# Minibinder variants against a bacterial thioesterase superfamily protein

The target is a bacterial protein of the thioesterase superfamily.

Target sequence: MNDSVQTLPDDQPALRLLPMPRDLNAAGDIFGGWVMSQVDVAGSIAAMRRTRSRVVTVAVNSFVFLQPITTQYLVSFYASVARVGNTSITVDVTVYAETGYENIQIKKVAEATLTYVAVGEEGQKLNIPKD

Starting binder sequence: SEEEEEKEYIQALLEEFQEEVKQAKKRYAETEDPEAIKGVLLFAMFLLSHKEYLSEEDLEEVKKVFEFAEYIVYGPRGENPSEAREILKED

Computed backbone of the complex, before any changes:
């Protein structure tokens, strides 16, 4: 029963989206690839804010689908920096869905960890600022 | 065991991945939009990070999808996850 989270994180979400009908598979569930793509966008936003540069996704270290997502869910993506290396940055992303109308239920539906590399405009690696 | 449970999870995701690849290729053929492929690129990255649970045949399939998807999504932009991963090895 830990899949029903009563409140959203206090932070600003990186993304807040409604899935579109074209994002559903034949069974009416959201494609896993859609979730992963949005998680990557959310993670890259947090990464770029910390690195002050463009970033390239180099790994999806972990990805856990906790619950299916269906139509009419408002989906929010929260990203936070987990580790900063010399040129790489690891970001944790958590995904929440809000369901219902009068009695909104909030559920954590996915969590992931991704790694990015900071790159300049010419594609060269960049050292990430400390602090 | 926890190890067998993780293997079963990865195997179930591999089956989902195969269907997602079919749908992504179809959509890319219809739209020529690299965004149609981005999800399977990330899916492939994830499966490669858990390659110890994949057969040699499945691993080769995932690698081929990764290379194809990387080319589609990043090749025209001059950005390359494989090249960026080489930078990580220098860290």
């Amino acid at each position: 029963m830990n899949d029903s989270v009563q409140t959203l994180p206090d932070d600003q979400p990186a993304l807040r989206l409604l899935p579109m009908p074209r994002d559903l598979n034949a069974a009416g569930d959201i494609f896993g690839g859609w979730v992963m793509s949005q998680v990557d966008v959310a993670g890259s936003i947090a990464a770029m804010r910390r690195t002050r540069s463009r970033v390239v996704t180099v790994a999806v270290n972990s990805f856990v689908f906790l619950q299916p997502i269906t139509t009419q869910y408002l989906v929010s993506f929260y990203a936070s920096v987990a580790r900063v290396g010399n040129t790489s940055i690891t970001v944790d992303v958590t995904v929440y869905a809000e369901t219902g109308y009068e009695n909104i239920q909030i559920k954590k539906v996915a969590e992931a960890t991704l790694t990015y590399v900071a790159v300049g405009e010419e594609g060269q690696k960049l050292n990430i600022p400390k602090d | 065991s926890e190890e067998e449970e993780e293997k079963e999870y990865i195997q179930a995701l591999l089956e989902e991945f195969q269907e997602e690849v079919k749908q992504a290729k179809k959509r890319y053929a219809e739209t020529e939009d690299p965004e149609a492929i981005k999800g399977v690129l990330l899916f492939a990255m994830f499966l490669l990070s858990h390659k110890e649970y994949l057969s040699e045949e499945d691993l080769e399939e995932v690698k081929k999808v990764f290379e194809f998807a990387e080319y589609i999504v990043y090749g025209p932009r001059g950005e390359n996850p494989s090249e960026a991963r080489e930078i990580l090895k220098e860290d």

Every structure and effect described here comes from computational prediction, and none has been measured in a binding experiment.

## Glu16Ala/Glu20Phe/Arg85Lys/Asp91Gln

In the binder's first helix, Glu16 hydrogen-bonds to the backbone of target Gly32, while Glu20 bonds to the backbone of target Gly32 and Gly33 and rests against Phe31. In the fourth helix, Arg85 lies against target Val58 and bonds to its backbone. The binder's last residue, Asp91, hydrogen-bonds to target Thr87.

Together, the four swaps are computed to be unfavorable, and the starting design remains the current lead. Ala16 loses touch with the target, Phe20 meets target Phe31 and Gly33 without hydrogen bonding, and Lys85 and Gln91 make only glancing contacts. New backbone bonds from binder Glu19 and Gln23 apparently fail to compensate for the polar contacts given up, though no single swap can be blamed.

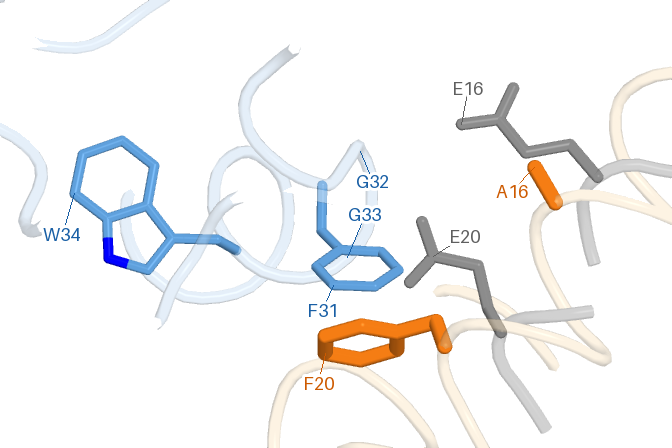
Glu20Phe and Glu16Ala beside target Phe31, Gly32, Gly33 and Trp34, with old side chains in gray, new ones in orange and target residues in blue. Throughout, dashed lines are the polar contacts of just the one model drawn; only those that persist from model to model count as bonds in the text.

## Ile37Leu/Glu79Leu

Binder Ile37, in the second helix, has no lasting contact with the target. Glu79, in the loop before the fourth helix, forms a salt bridge with target Arg54 and leans on Val56.

This pair is computed to be favorable and becomes the current lead. Leu37 stays out of the interface, while Leu79 gives up the salt bridge and settles against target Val56, Val119 and Gly123. A nonpolar side chain plausibly suits these strand valines better than a carboxylate does, although an indirect contribution from Leu37 cannot be excluded.

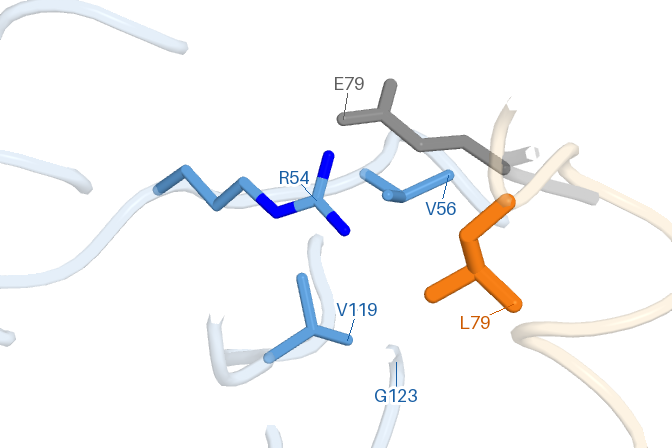
Glu79Leu with target Arg54, Val56, Val119 and Gly123.

## Leu42Val

From the second helix, binder Leu42 reaches Met36, Ser37 and Asp40 on a target helix and Val60 on a target strand.

The swap is computed to be strongly unfavorable and is dropped. Val42 retains only the contact with target Asp40. Valine is shorter and branches closer to the backbone, so in this lead's pose it probably cannot fill the space between the target's helix and strand.

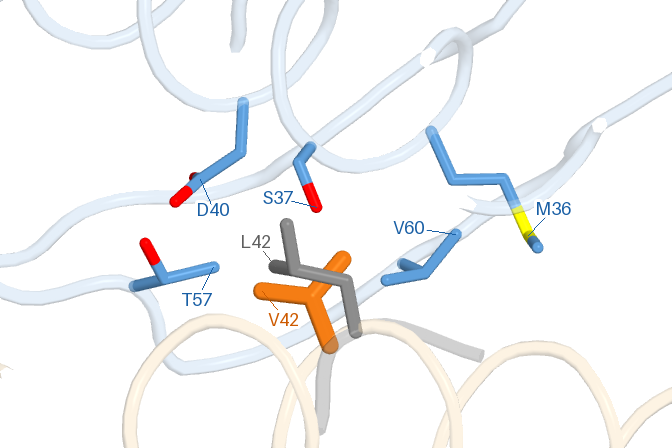
Leu42Val among target Met36, Ser37, Asp40, Thr57 and Val60.

## Arg27Trp/Leu42Lys/Ile87Val/Leu88His

Binder Arg27 hydrogen-bonds to the backbone of target Arg22, and Leu42 spans target Met36, Ser37, Asp40 and Val60. In the fourth helix, Ile87 and Leu88 both touch target Val117, with Ile87 also reaching Lys125.

The computed effect is very unfavorable, leaving the lead unchanged. The binder no longer takes up a reliable position, so its new contacts cannot be described. Placing charged Lys42 and polar His88 against largely nonpolar surfaces is a reasonable suspect, but the four swaps cannot be separated.

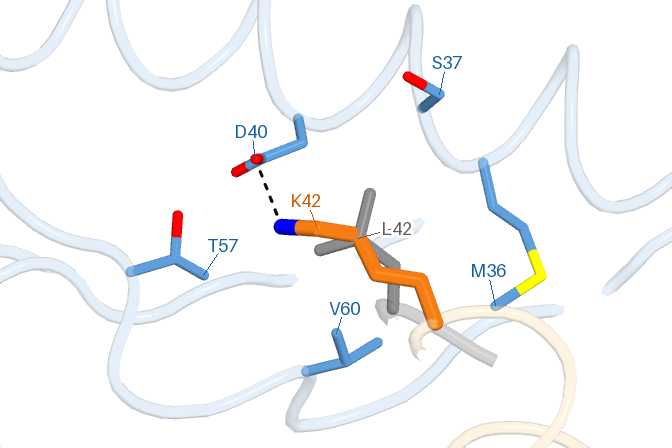
Leu42Lys with target Met36, Ser37, Asp40, Thr57 and Val60.

## Arg27Glu/Ala84Met

Binder Arg27 bonds to the backbone of target Arg22, a residue of like charge. Ala84, in the fourth helix, sits against target Val56.

The variant is computed to be unfavorable and is not kept. Its new contacts look attractive: Glu27 forms a salt bridge with target Arg22, and Met84 reaches target Val58 and Val117. However, binder Leu42 loses target Ser37, and binder Ile87 loses target Val117. The larger methionine may displace its neighbors, and an exposed salt bridge may offer little in return.

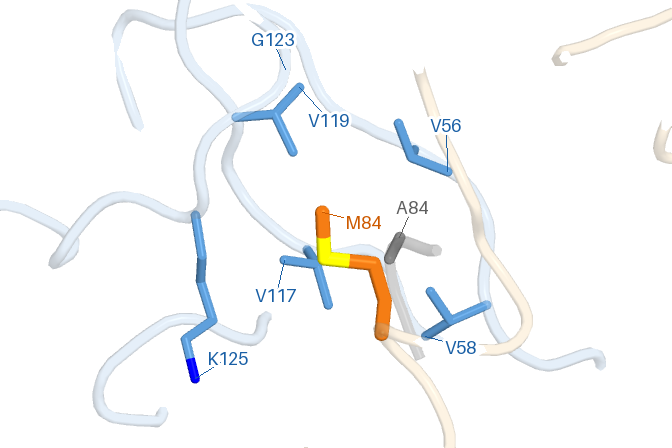
Ala84Met near target Val56, Val58, Val117 and Val119.

## Pro81Met/Arg85Trp

Both positions belong to the binder's fourth helix. Pro81 rests on target Val56, and Arg85 contacts target Val58 and hydrogen-bonds to its backbone.

These swaps are computed to be strongly unfavorable, so the lead stands. Neither Met81 nor Trp85 holds a contact with the target, and binder Ala84 comes away from target Val56. The bulkier side chains seem to unseat this stretch of helix from the target's strands. Losing proline, which often helps start a helix, may also matter.

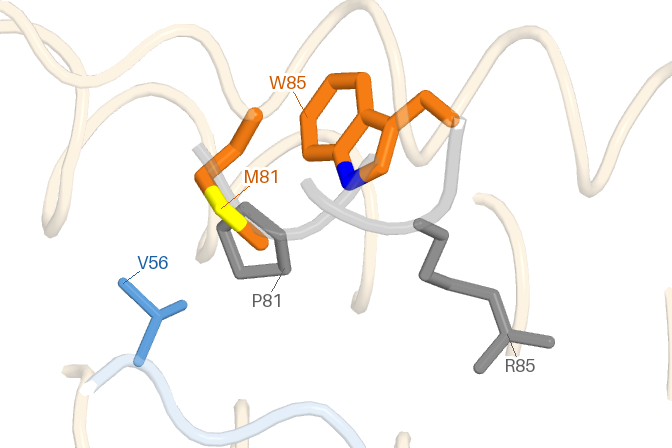
Pro81Met and Arg85Trp near target Val56, with the old binder superimposed on the new pose.

## Arg77Tyr

Binder Arg77, in the third helix, makes no persistent contact with the target.

The change is computed to be neutral and is not adopted. Tyr77 only brushes target Arg54. In this pose, the ring appears too far from the surface to add useful packing.

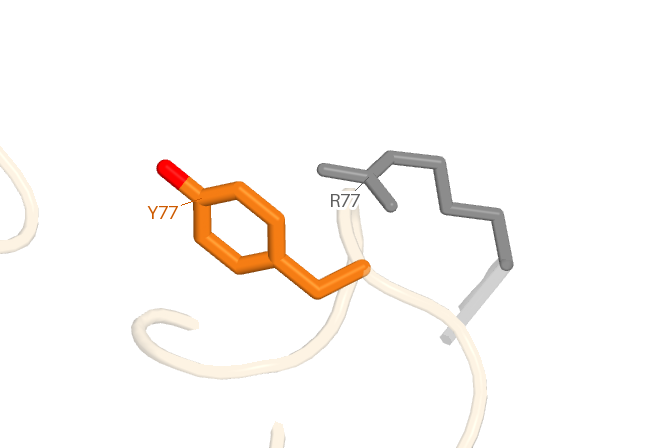
Arg77Tyr, with the old binder superimposed on the new pose and no target residue near enough to draw.

## Glu35Asp/Leu42Lys/Phe43Met/Phe46His

All four swaps fall in the binder's second helix. Glu35 grazes target Ser37. Leu42, Phe43 and Phe46 cluster around target Met36, with Leu42 also reaching Ser37, Asp40 and Val60, and Phe46 reaching Val60, Ser62 and Phe63.

This combination is computed to be very unfavorable and is discarded. The prediction yields no dependable placement for the binder. Lysine and histidine make a hydrophobic face much more polar, which probably undermines its fit around target Met36. Both variants containing Lys42 have lost their pose, though each carries other swaps.

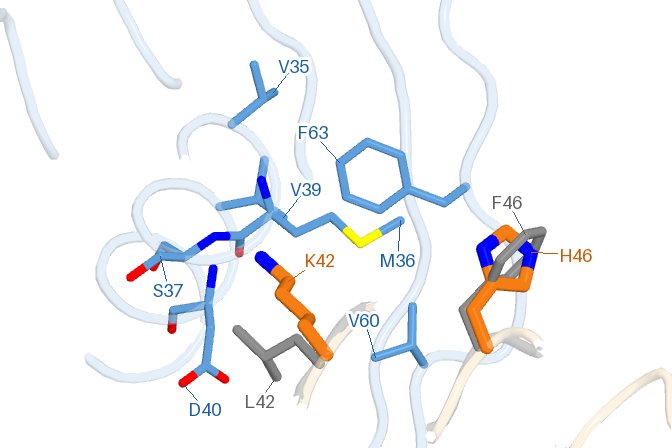
Leu42Lys and Phe46His near target Met36, Asp40, Val60 and Phe63, with the variant superimposed on the earlier design's pose.

## Leu13Lys/Lys38Arg/Ala84Leu/Leu88Ile

Binder Leu13, in the first helix, touches target Phe65, and Lys38, in the second, forms a salt bridge with target Asp40. Ala84 and Leu88 contact target Val56 and Val117, respectively.

The set is computed to be unfavorable, and the lead is retained. Lys13 and Arg38 keep their predecessors' partners, Leu84 spreads across target Val56, Val117, Val119 and Lys125, and Ile88 moves to target Val58. Meanwhile, binder Leu42 and Phe46 both lose target Val60. As with Met84, extra bulk at this position coincides with lost packing elsewhere, suggesting that local gains come at the second helix's expense.

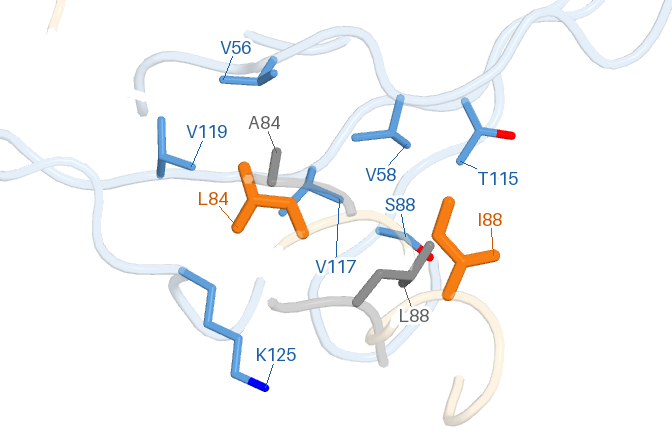
Ala84Leu and Leu88Ile with target Val56, Val58, Val117, Val119 and Lys125.

## Lys22Glu/Leu42Val/Phe68Glu/Arg77Tyr

Binder Lys22, in the first helix, and Phe68 and Arg77, in the third, have no stable target contacts. Leu42 touches target Met36, Ser37, Asp40 and Val60.

The combination is computed to be favorable, and all four swaps enter the current lead. The binder shifts on the target. Val42 now meets target Met36 and Asp40, and Tyr77 lies across target Arg54, Val56 and Val119. Binder Glu16 takes over contact with target Phe31 from Glu20, and binder Tyr9 settles against target Phe65. Glu22 and Glu68 remain outside the interface.

On their own, Leu42Val is computed to be strongly unfavorable and Arg77Tyr neutral. The shifted pose plausibly accommodates the shorter valine while bringing the tyrosine within reach, but which swaps cause the shift is unresolved.

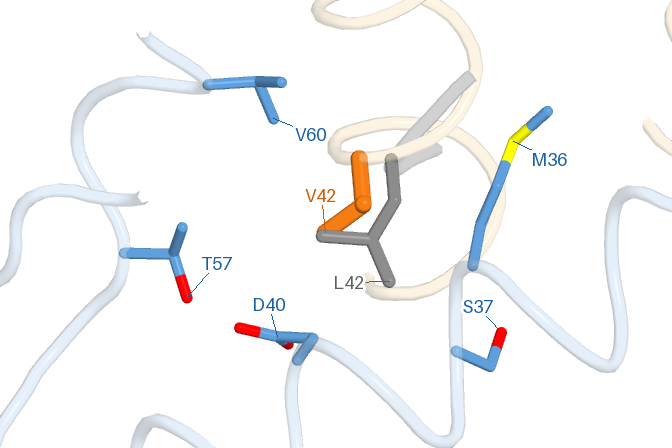
Leu42Val beside target Met36, Ser37, Asp40, Thr57 and Val60.

## Tyr74Trp

In the current lead, Tyr74 of the third helix covers target Val56 and Val58 and hydrogen-bonds to the backbone of Thr57.

The computed effect is essentially neutral, so tyrosine stays. Trp74 keeps the bond to target Thr57 and the contact with Val58 but no longer touches Val56, and binder Ala84 loses target Val58. Tryptophan also combines an aromatic surface with a hydrogen-bond donor, which may explain why it can stand in.

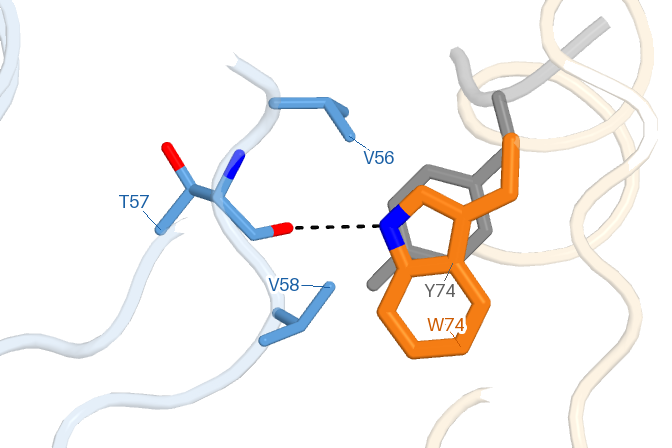
Tyr74Trp alongside target Val56, Thr57 and Val58.

## Phe66Leu

Binder Phe66 sits in the third helix and makes no sustained contact with the target.

This single swap is computed to be favorable and joins the current lead. Leu66 does not engage the target either, so contacts do not explain the gain. Better packing within the binder is one possibility.

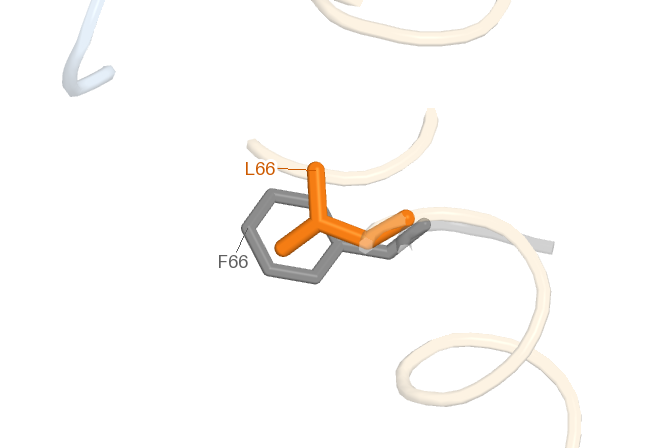
Phe66Leu, with no target residue close enough to be shown.

## Tyr74His/Asp91Phe

Binder Tyr74 contacts target Val56 and Val58 and bonds to the Thr57 backbone. Asp91 nestles by target Gly85 and hydrogen-bonds to the backbone of target Asn86, Thr87 and Ser88 and to the Ser88 side chain. Its own backbone bonds to target Arg83.

The pair is computed to be strongly unfavorable and is set aside. His74 keeps target Thr57 and Val58, while Phe91 merely leans on target Arg83 and Ser88, with the hydrogen bonds gone. Trp74 shows the same contacts as His74 without a penalty, which points toward the loss of Asp91 as the larger cost, though that swap is not isolated. A phenyl ring cannot replace a carboxylate as a partner for backbone NH groups.

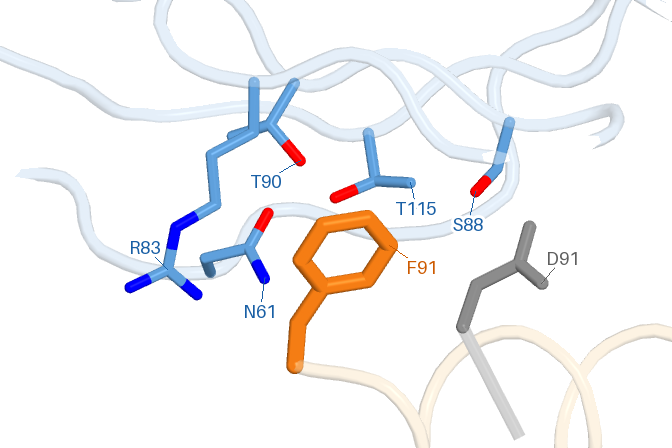
Asp91Phe near target Arg83, Ser88, Thr90 and Thr115, with the old binder superimposed on the new pose.

## Ser49Asn

Binder Ser49, in the second helix, lightly touches target Val60 and Phe63.

Asparagine is computed to make no appreciable difference, and serine is retained. Asn49 adds a hydrogen bond to the backbone of target Val60. That bond may only repay the cost of stripping water from the amide.

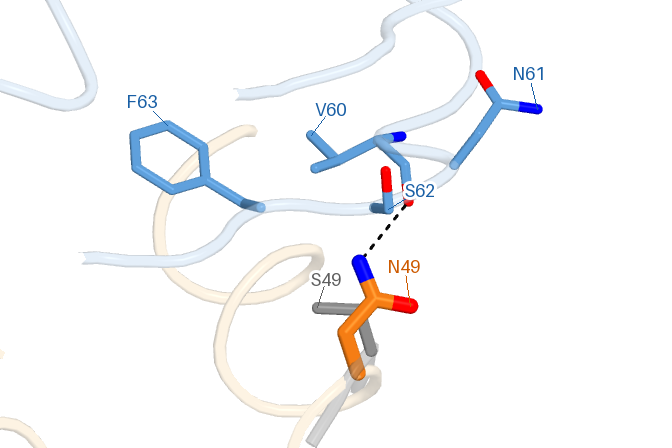
Ser49Asn next to target Val60, Asn61, Ser62 and Phe63.

## Tyr9Gln/Val21Ala/Pro76Ala/Lys89Ala

Binder Tyr9, in the first helix, rests against target Phe65, and Pro76, in the third, skims target Gly123. Val21 and Lys89 lack consistent target contacts.

Overall, the variant is computed to be neutral and is not carried forward. Gln9 only grazes target Phe65, Ala76 brushes target Arg54, and the other new alanines stay clear. Binder Leu79 gains contact with target Lys125. These positions seem peripheral, although small gains and losses could be cancelling.

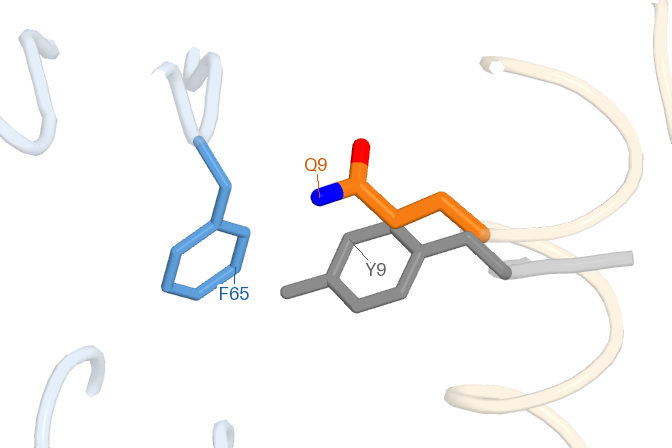
Tyr9Gln beside target Phe65.

## Ala12Lys/Val42Ile/Asn80Thr/Lys89Glu

Binder Val42 touches target Met36 and Asp40. Ala12 in the first helix, Asn80 in a loop and Lys89 in the fourth helix have no regular target partners.

The result is computed to be very unfavorable, and the lead holds. Ile42 keeps valine's partners, Thr80 skims target Val56, and Lys12 and Glu89 stay unengaged. The pose shifts, with binder Glu20 reclaiming target Phe31 and Gly32 from Glu16, and binder Tyr9 trading its packing against target Phe65 for a backbone bond. This partly reverses the earlier rearrangement. Added bulk at position 42 could be responsible, but the other swaps may contribute.

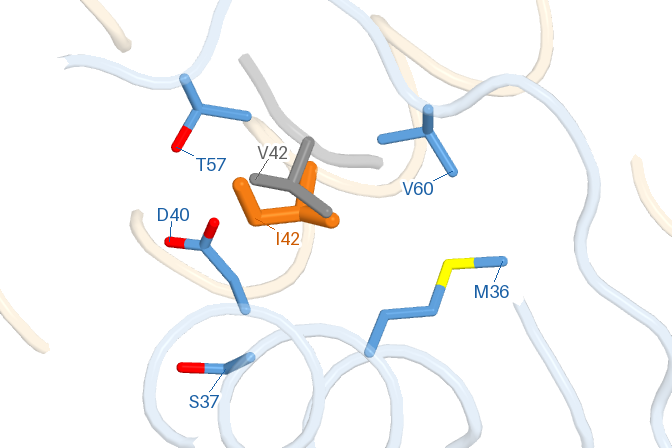
Val42Ile with target Met36, Ser37, Asp40, Thr57 and Val60.

## The final design and what the target prefers

The best design is the lead established by Phe66Leu, which carries Lys22Glu/Ile37Leu/Leu42Val/Phe66Leu/Phe68Glu/Arg77Tyr/Glu79Leu. It is computed to be far more favorable than the starting design, with a confidently predicted interface.

Final binder sequence: SEEEEEKEYIQALLEEFQEEVEQAKKRYAETEDPEALKGVLVFAMFLLSHKEYLSEEDLEEVKKVLEEAEYIVYGPYGLNPSEAREILKED

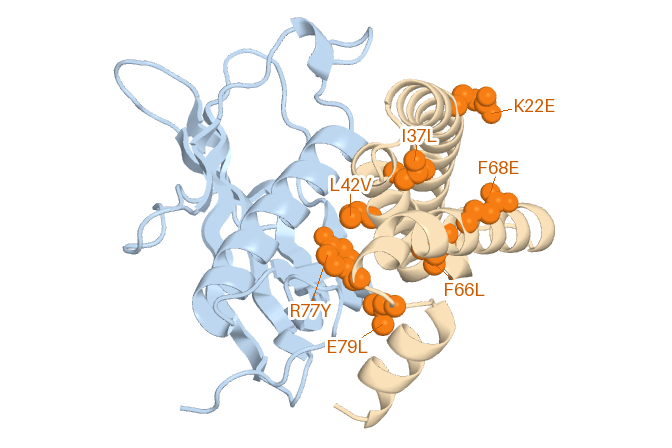
The final complex, with the target in pale blue, the binder in pale orange and side chains that differ from the start as orange spheres.

The predictions favor a hydrophobic face on the binder's second helix. Val42, Phe43 and Phe46 surround target Met36, Phe46 extends to target Phe63 and Phe65, and Met45 lies along the target strand from Thr57 to Val60. Position 42 suits a nonpolar residue whose best size depends on the pose: leucine before the shift, valine after it.

Across the target's strands, the predictions favor aromatic and aliphatic cover. Binder position 74 takes tyrosine or tryptophan, either of which bonds to the target Thr57 backbone. Binder Tyr77 covers target Arg54, Val56 and Val119, while a small Ala84 and the larger Ile87 and Leu88 meet the surface around target Val58, Thr115 and Val117.

Polar anchors complete the modelled interface. Binder Glu16 bonds to the backbone of target Gly32 and Gly33, binder His50 bonds to that of target Phe63, and binder Glu83 pairs with target Lys125. Binder Asp91 holds the target segment from Asn86 to Ser88.

Although these swaps appear only in combinations, the predictions argue against lysine at binder position 42, polar replacements for Phe46, extra bulk at positions 81, 84 and 85, and loss of the Asp91 side chain. They favor preserving the fit of the whole interface over adding an isolated hydrogen bond or salt bridge.